How can a small protein cover exposed aromatic and aliphatic side chains while also suiting the charges around them? That is the problem posed by this site on a DUF2507 domain-containing protein from Lentilactobacillus. Its helices display tryptophan, isoleucine and histidine among acidic and basic residues, next to a loop rich in carboxylates.

The target sequence is: MDNEAYTTIINDPHMADLLGQELIRDDLLPSILGSDNHDISYWAGKHLARNHRLATYDDLIAFFDQFKLGKLNLLKKSGQQLNWELSGPIVKNRLDLFDDPDFYLETGFIAQSCQYILNQVAEAEITKTNPAKGIVLISTYLGKDKPVDDQESDKMFTIAHSDTDQSEDLDSDH

The starting design is a 65-residue minibinder: SIIEELLKIVDIAIAILKGEFDEFKKESRKGEKKNEDKGYKVLELFVIAKIIKFILEQMLEAENN

All structures here are predictions, and every change in binding is a computational model's judgment of them, with nothing measured.

The binder has two helices joined by a loop. Helix 1 gathers F21, F24, K25, S28 and R29 around target W43, while helix 2 runs from target R50 and H47 past I40 to I32. Each trial mutates the current lead, the best design so far.

Trial 1, E44Y, reduces predicted binding. In helix 2, the glutamate only grazes target H47, whereas the tyrosine hydrogen-bonds to it. However, binder K33 loses its packing on target V148, which may outweigh the new bond.

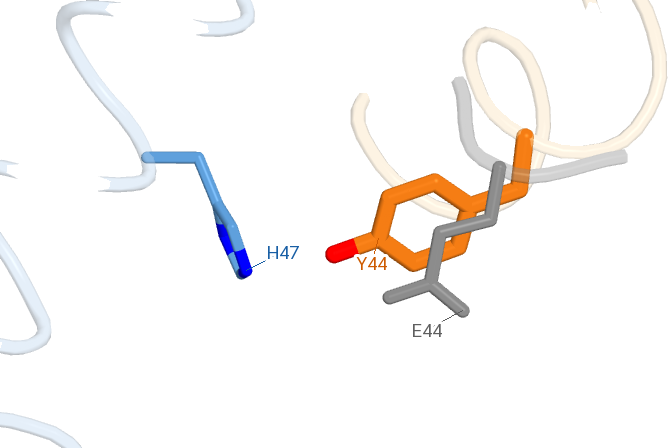
E44Y beside target H47, with the old side chain gray, the new one orange and the target blue. In every panel, a dashed line is a polar contact in that particular model; the discussion ignores those that don't recur across predictions.

Trial 2, K25F+E36L+Y40K+F54Y, scores far below the starting design. The variant cannot be placed reliably, so its contacts are unknown. It removes the charges that pair with target D39 and R50, and puts a lysine where binder Y40 lies against target W43, H47 and R50. Any of these could be costly.

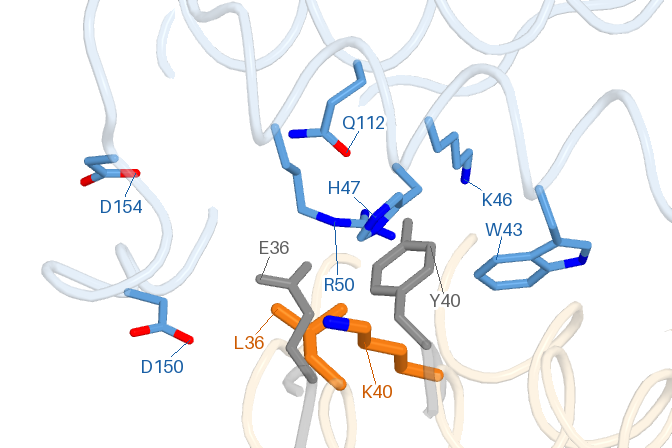
Y40K and E36L, with target residues including W43, H47 and R50.

In trial 3, F21V+R29K+K33L+F54K makes predicted binding much weaker. Again there is no dependable pose. Aromatic rings disappear from two patches, one at target W43 and the other at target S31 and I32, so lost packing is a plausible cause.

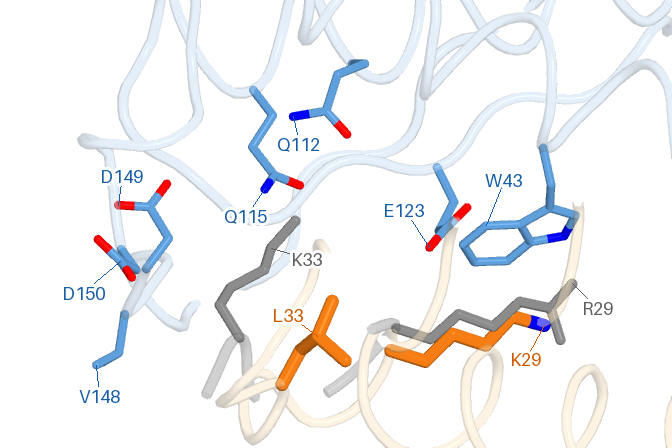
K33L and R29K laid onto the earlier pose, near target W43, E123 and V148.

Trial 4, E36K+Y40R+F46L+F54R, is strongly disfavored by the calculation. Its binding geometry is uncertain, but binder E36 and Y40 both originally touch target R50, and making them cationic may repel that arginine. Helix 2 also gives up phenylalanines that cover target I40 and I32.

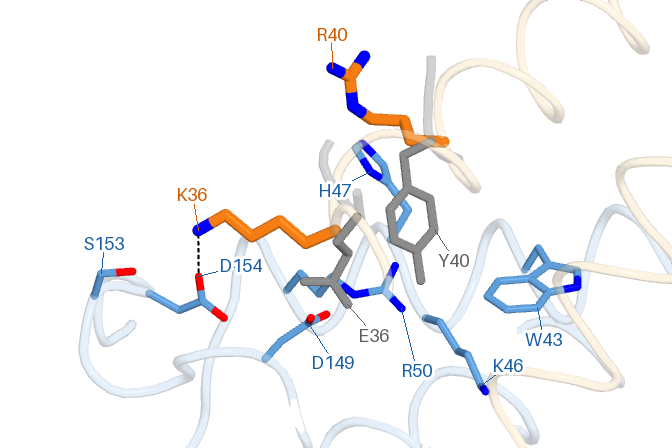
Y40R and E36K, with target W43, K46, H47 and R50 among the residues drawn.

Trial 5, F54Y, improves predicted binding. Late in helix 2, the tyrosine rests on target S31 and I32 just as the phenylalanine does. A hydroxyl may suit this partly polar spot, though the contacts do not explain the gain. This variant becomes the current lead.

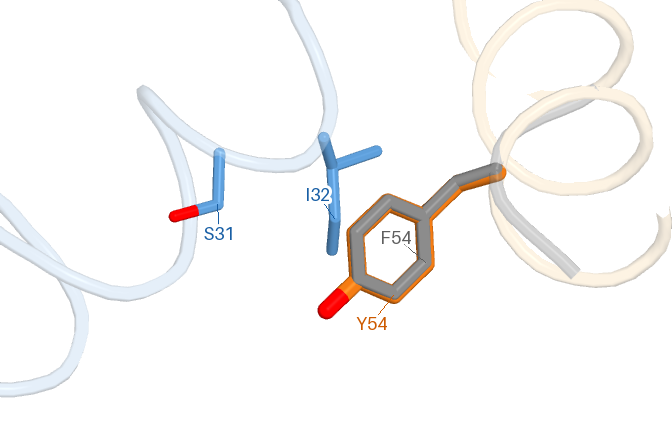
F54Y beside target S31 and I32.

Trial 6, G31D, is predicted to be very harmful. The glycine in the binder's loop lightly touches target V121 and V148. Aspartate presses against V121 and brings its negative charge near target D145, suggesting both crowding and repulsion.

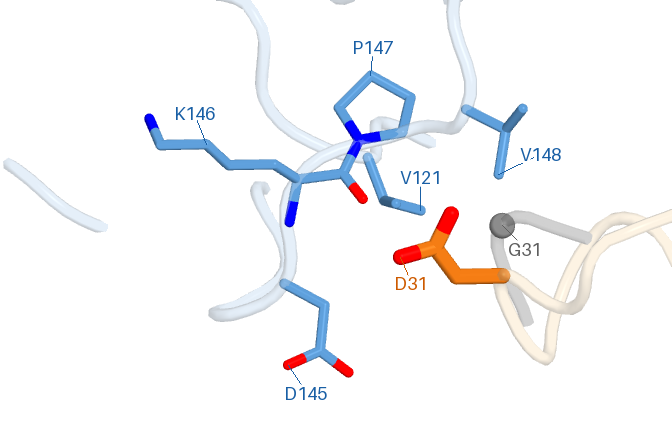
G31D among target V121, D145, K146, P147 and V148.

With F24M+K25A+G31A, trial 7 scores far below the current lead. Both new helix 1 residues still contact target W43, and binder F21 gains packing on target D39 and I40, but the salt bridge to D39 is gone. The loop alanine meets target V121. The lost charge, the lost ring and the added methyl could each contribute.

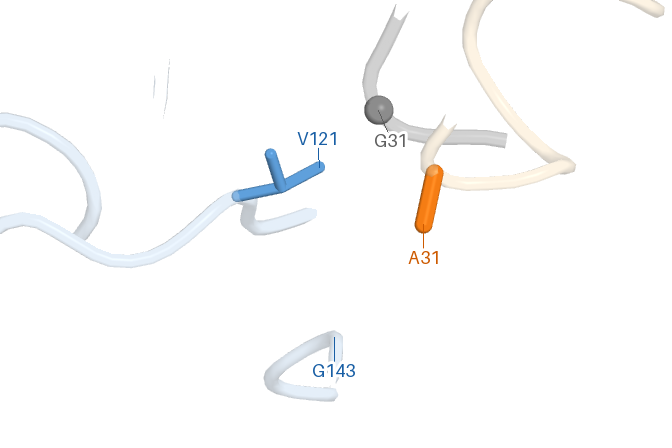
G31A near target V121 and G143, with the old binder laid onto the new pose.

Trial 8, R29H+E36L+Y40I+K50M, greatly reduces predicted binding. Salt bridges to target R50 and D36 vanish, as does the hydrogen bond to the backbone of target L33. Binder position 29 leaves target W43, and position 40 leaves R50. New packing, including methionine against target I40, apparently cannot compensate.

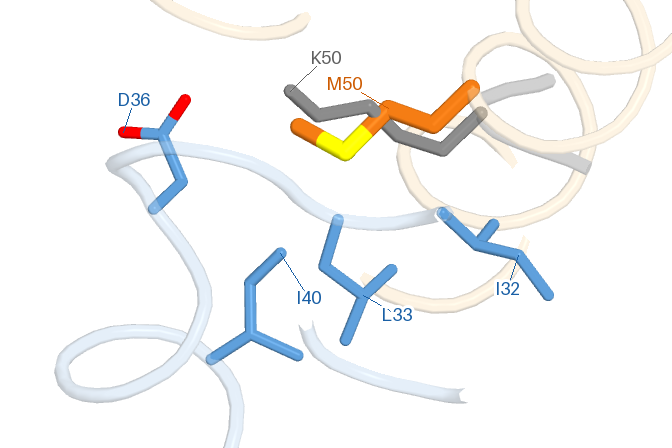
K50M with target I32, L33, D36 and I40.

In trial 9, K25R+D37E+E44Y gives much weaker predicted binding. The arginine preserves the salt bridge to target D39, but the pose shifts, and neither binder E37 nor Y44 holds a steady contact. The bridge from binder D37 to target R50 is lost, so conserving a charge need not conserve its interaction.

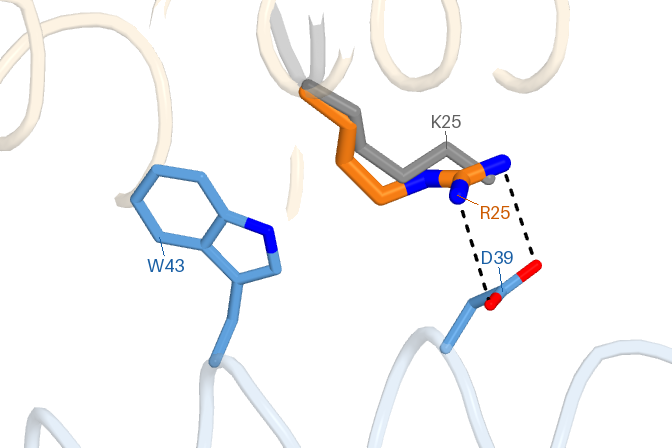
K25R near target D39 and W43, with the old binder laid onto the new pose.

Trial 10, K33F+Y40R+L43I+K50R, is heavily disfavored by the calculation. No trustworthy complex emerges. Arginine in place of binder Y40 could repel target R50, and a beta-branched isoleucine may fit target I40 and W43 less well than leucine does.

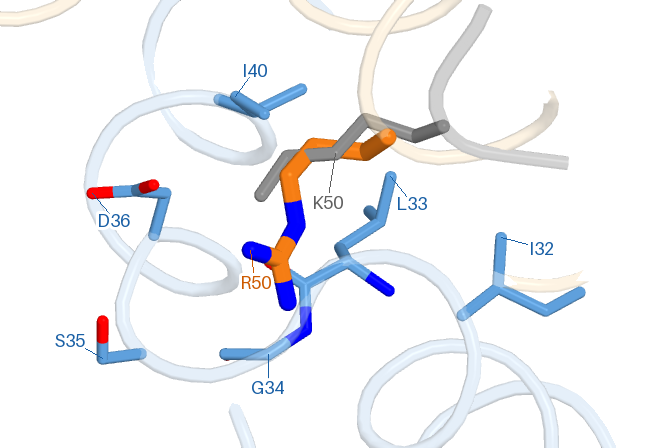
K50R with target residues including L33, D36 and I40.

Trial 11, E23K+K33V+K41L+E44Y, scores above the current lead. Binder Y44 now packs against target H47 as well as hydrogen-bonding to it, and binder Y40 trades target R50 for K46. The new valine only brushes target V148, while binder positions 23 and 41 make no lasting contact. Since E44Y alone scores lower in trial 1, its value may depend on context, or the gain may come from its companions. All four mutations are carried forward.

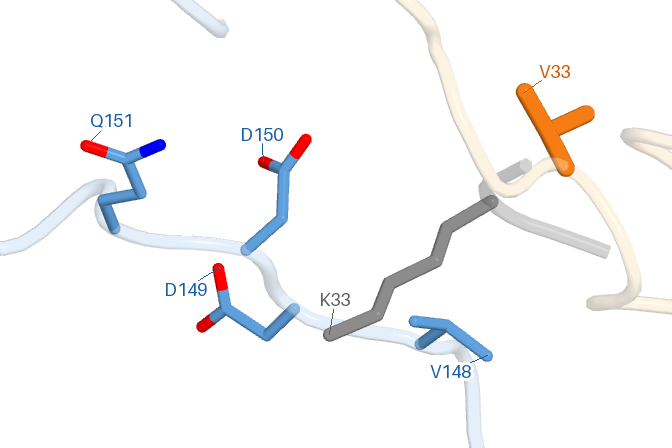
K33V beside target V148, D149, D150 and Q151.

Trial 12, I12E, leaves predicted binding essentially unchanged. Neither residue at this helix 1 position engages the target, which is consistent with the result. The mutation is not kept.

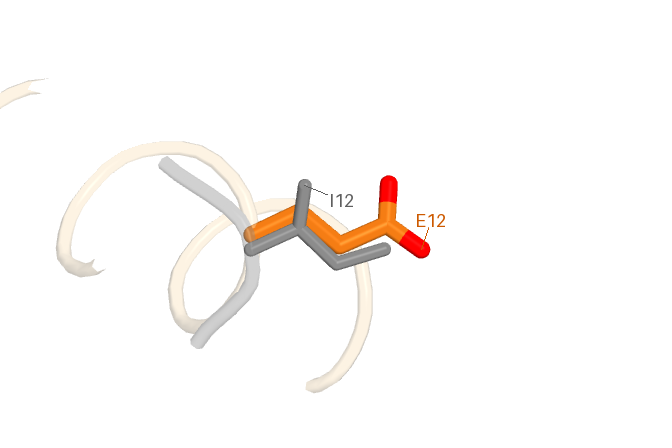
I12E, with no target residue close enough to draw.

Trial 13, F21Y+R29Y+E36Q, sharply reduces predicted binding. Binder Y21 adds hydrogen bonds to target D39, and binder Y29 keeps the packing on target E123. Glutamine still touches target R50 but cannot form a salt bridge. That loss or the ring at position 29 may be responsible, though neither is tested alone.

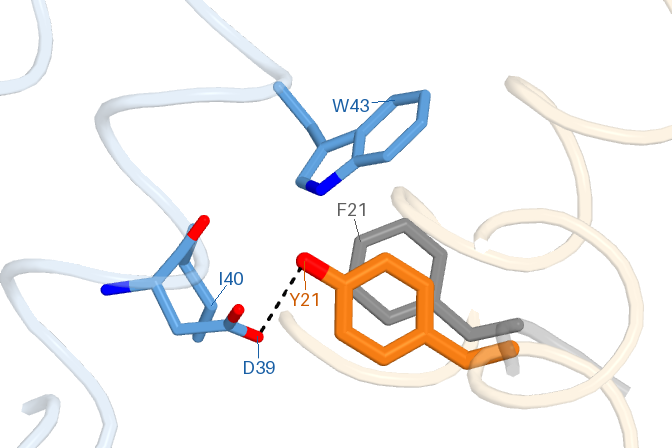
F21Y with target D39, I40 and W43.

Trial 14, E20K, is predicted to be harmless but brings no gain. This helix 1 position has no stable target contact with either charge, and the current lead stands.

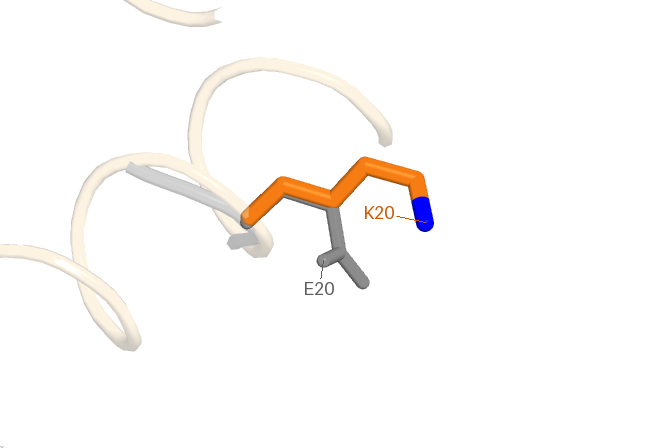
E20K, with no target residue within drawing range.

In trial 15, K18R+F21Y+V33A+K50F leaves predicted binding about the same. The arginine maintains the salt bridge to target D36, while the alanine drops a faint contact with target V148. Binder F50 gives up the lysine's polar bonds and lies against target L33 and I40, and binder Y21 again hydrogen-bonds to target D39. Gains and losses may cancel, and none of these mutations is retained.

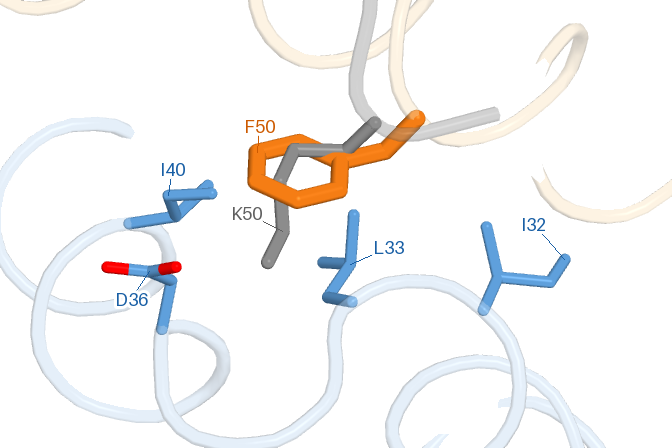
K50F with target I32, L33, D36 and I40.

Trial 16, G31F, scores far below the current lead. The ring reaches target V121, A122, E123, L142 and G143, but binder R29 loses its packing on target E123, and binder E36 its packing on target R50. Aspartate, alanine and phenylalanine all appear here in much poorer variants, which suggests that the loop needs glycine's small size or backbone freedom.

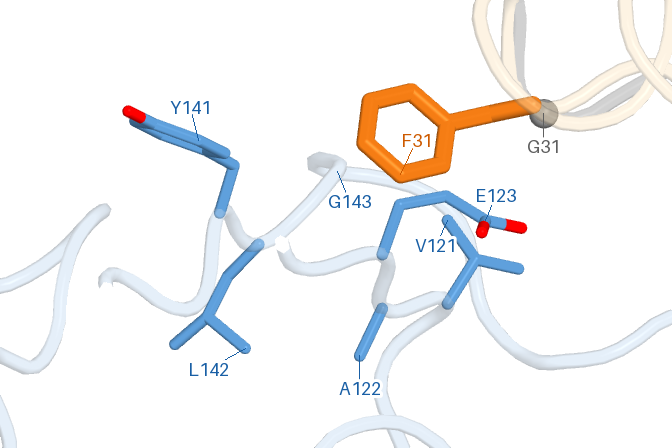
G31F near target V121, A122, E123 and L142, with the old binder laid onto the new pose.

Trial 17, F46Y, weakens predicted binding. This helix 2 ring stays on target I40, and its hydroxyl hydrogen-bonds to target D36. Meanwhile binder K18 loses its salt bridge to D36, and binder K50 its packing there. The hydroxyl seems to compete for a carboxylate that already has good partners.

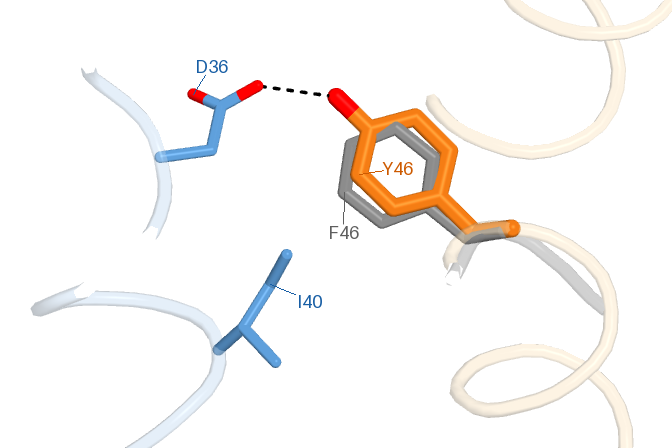
F46Y beside target D36 and I40.

Trial 18, E32K+K38D+Q58N, is favored by the calculation. None of the old residues has a steady target contact, and of the new ones only the loop lysine grazes target V148. Elsewhere, binder R29 regains target W43 and binder N35 meets target Q151, although binder E36 lets go of target R50. A positive charge may suit the acidic target loop, but the effect looks indirect and cannot be assigned to one mutation. All three are kept.

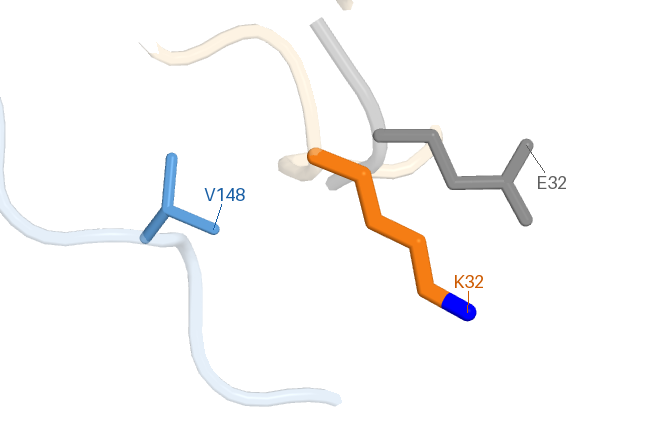
E32K beside target V148.

In trial 19, D37S+Y44F+K50H reduces predicted binding. Serine loses the salt bridge to target R50, and phenylalanine loses both the hydrogen bond and the packing with target H47. Histidine hydrogen-bonds to target D36 but lacks the lysine's salt bridge and backbone bond. Binder E36 and Y40 return to R50, apparently without making up the difference.

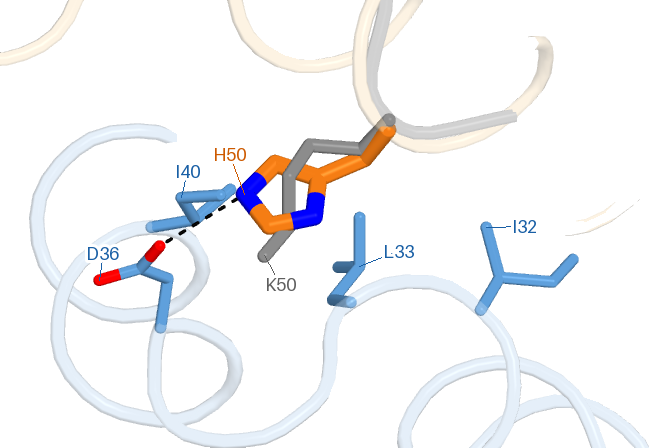
K50H with target I32, L33, D36 and I40.

The best design overall is that of trial 18. It carries E23K+E32K+K33V+K38D+K41L+E44Y+F54Y+Q58N, scores far above the start and has a confidently predicted interface.

Its sequence is: SIIEELLKIVDIAIAILKGEFDKFKKESRKGKVKNEDDGYLVLYLFVIAKIIKYILENMLEAENN

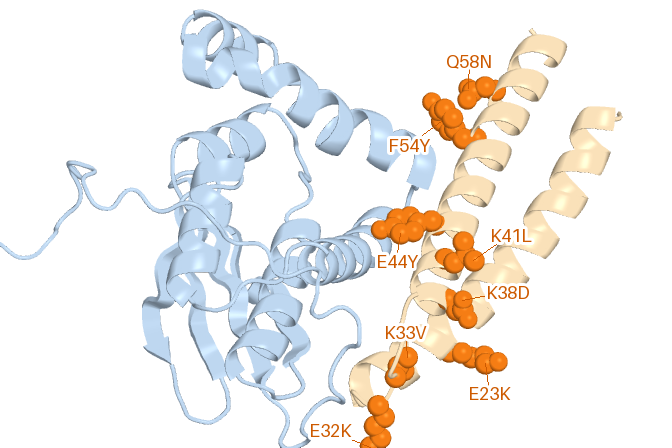
The final complex, with the target pale blue, the binder pale orange and side chains that differ from the start as orange spheres.

The predictions favor a binder that surrounds target W43 with rings and long side chains, here F21, F24, K25 and R29, assisted by S28. On helix 2, hydrophobic L43, F46 and V47 cover target I40, and binder I51 covers target I32. Tyrosine is preferred to phenylalanine at binder position 54, the only gain traced to a single mutation. Binder Y40 and Y44 meet target H47, and every variant lacking Y40 scores far lower, although always with other mutations present.

Around this core, the favored design pairs opposite charges: binder K18 and K50 with target D36, binder K25 with target D39, and binder D37 with target R50. Some pairs appear negotiable, since one variant replaces K50 at no net predicted cost and the best design does without the bridge from binder E36. The predictions argue for keeping glycine at binder position 31 and phenylalanine at 46, and against placing cations beside target R50 or replacing several interface rings and salt bridges at once. They also discourage adding a contact where it displaces good ones already there.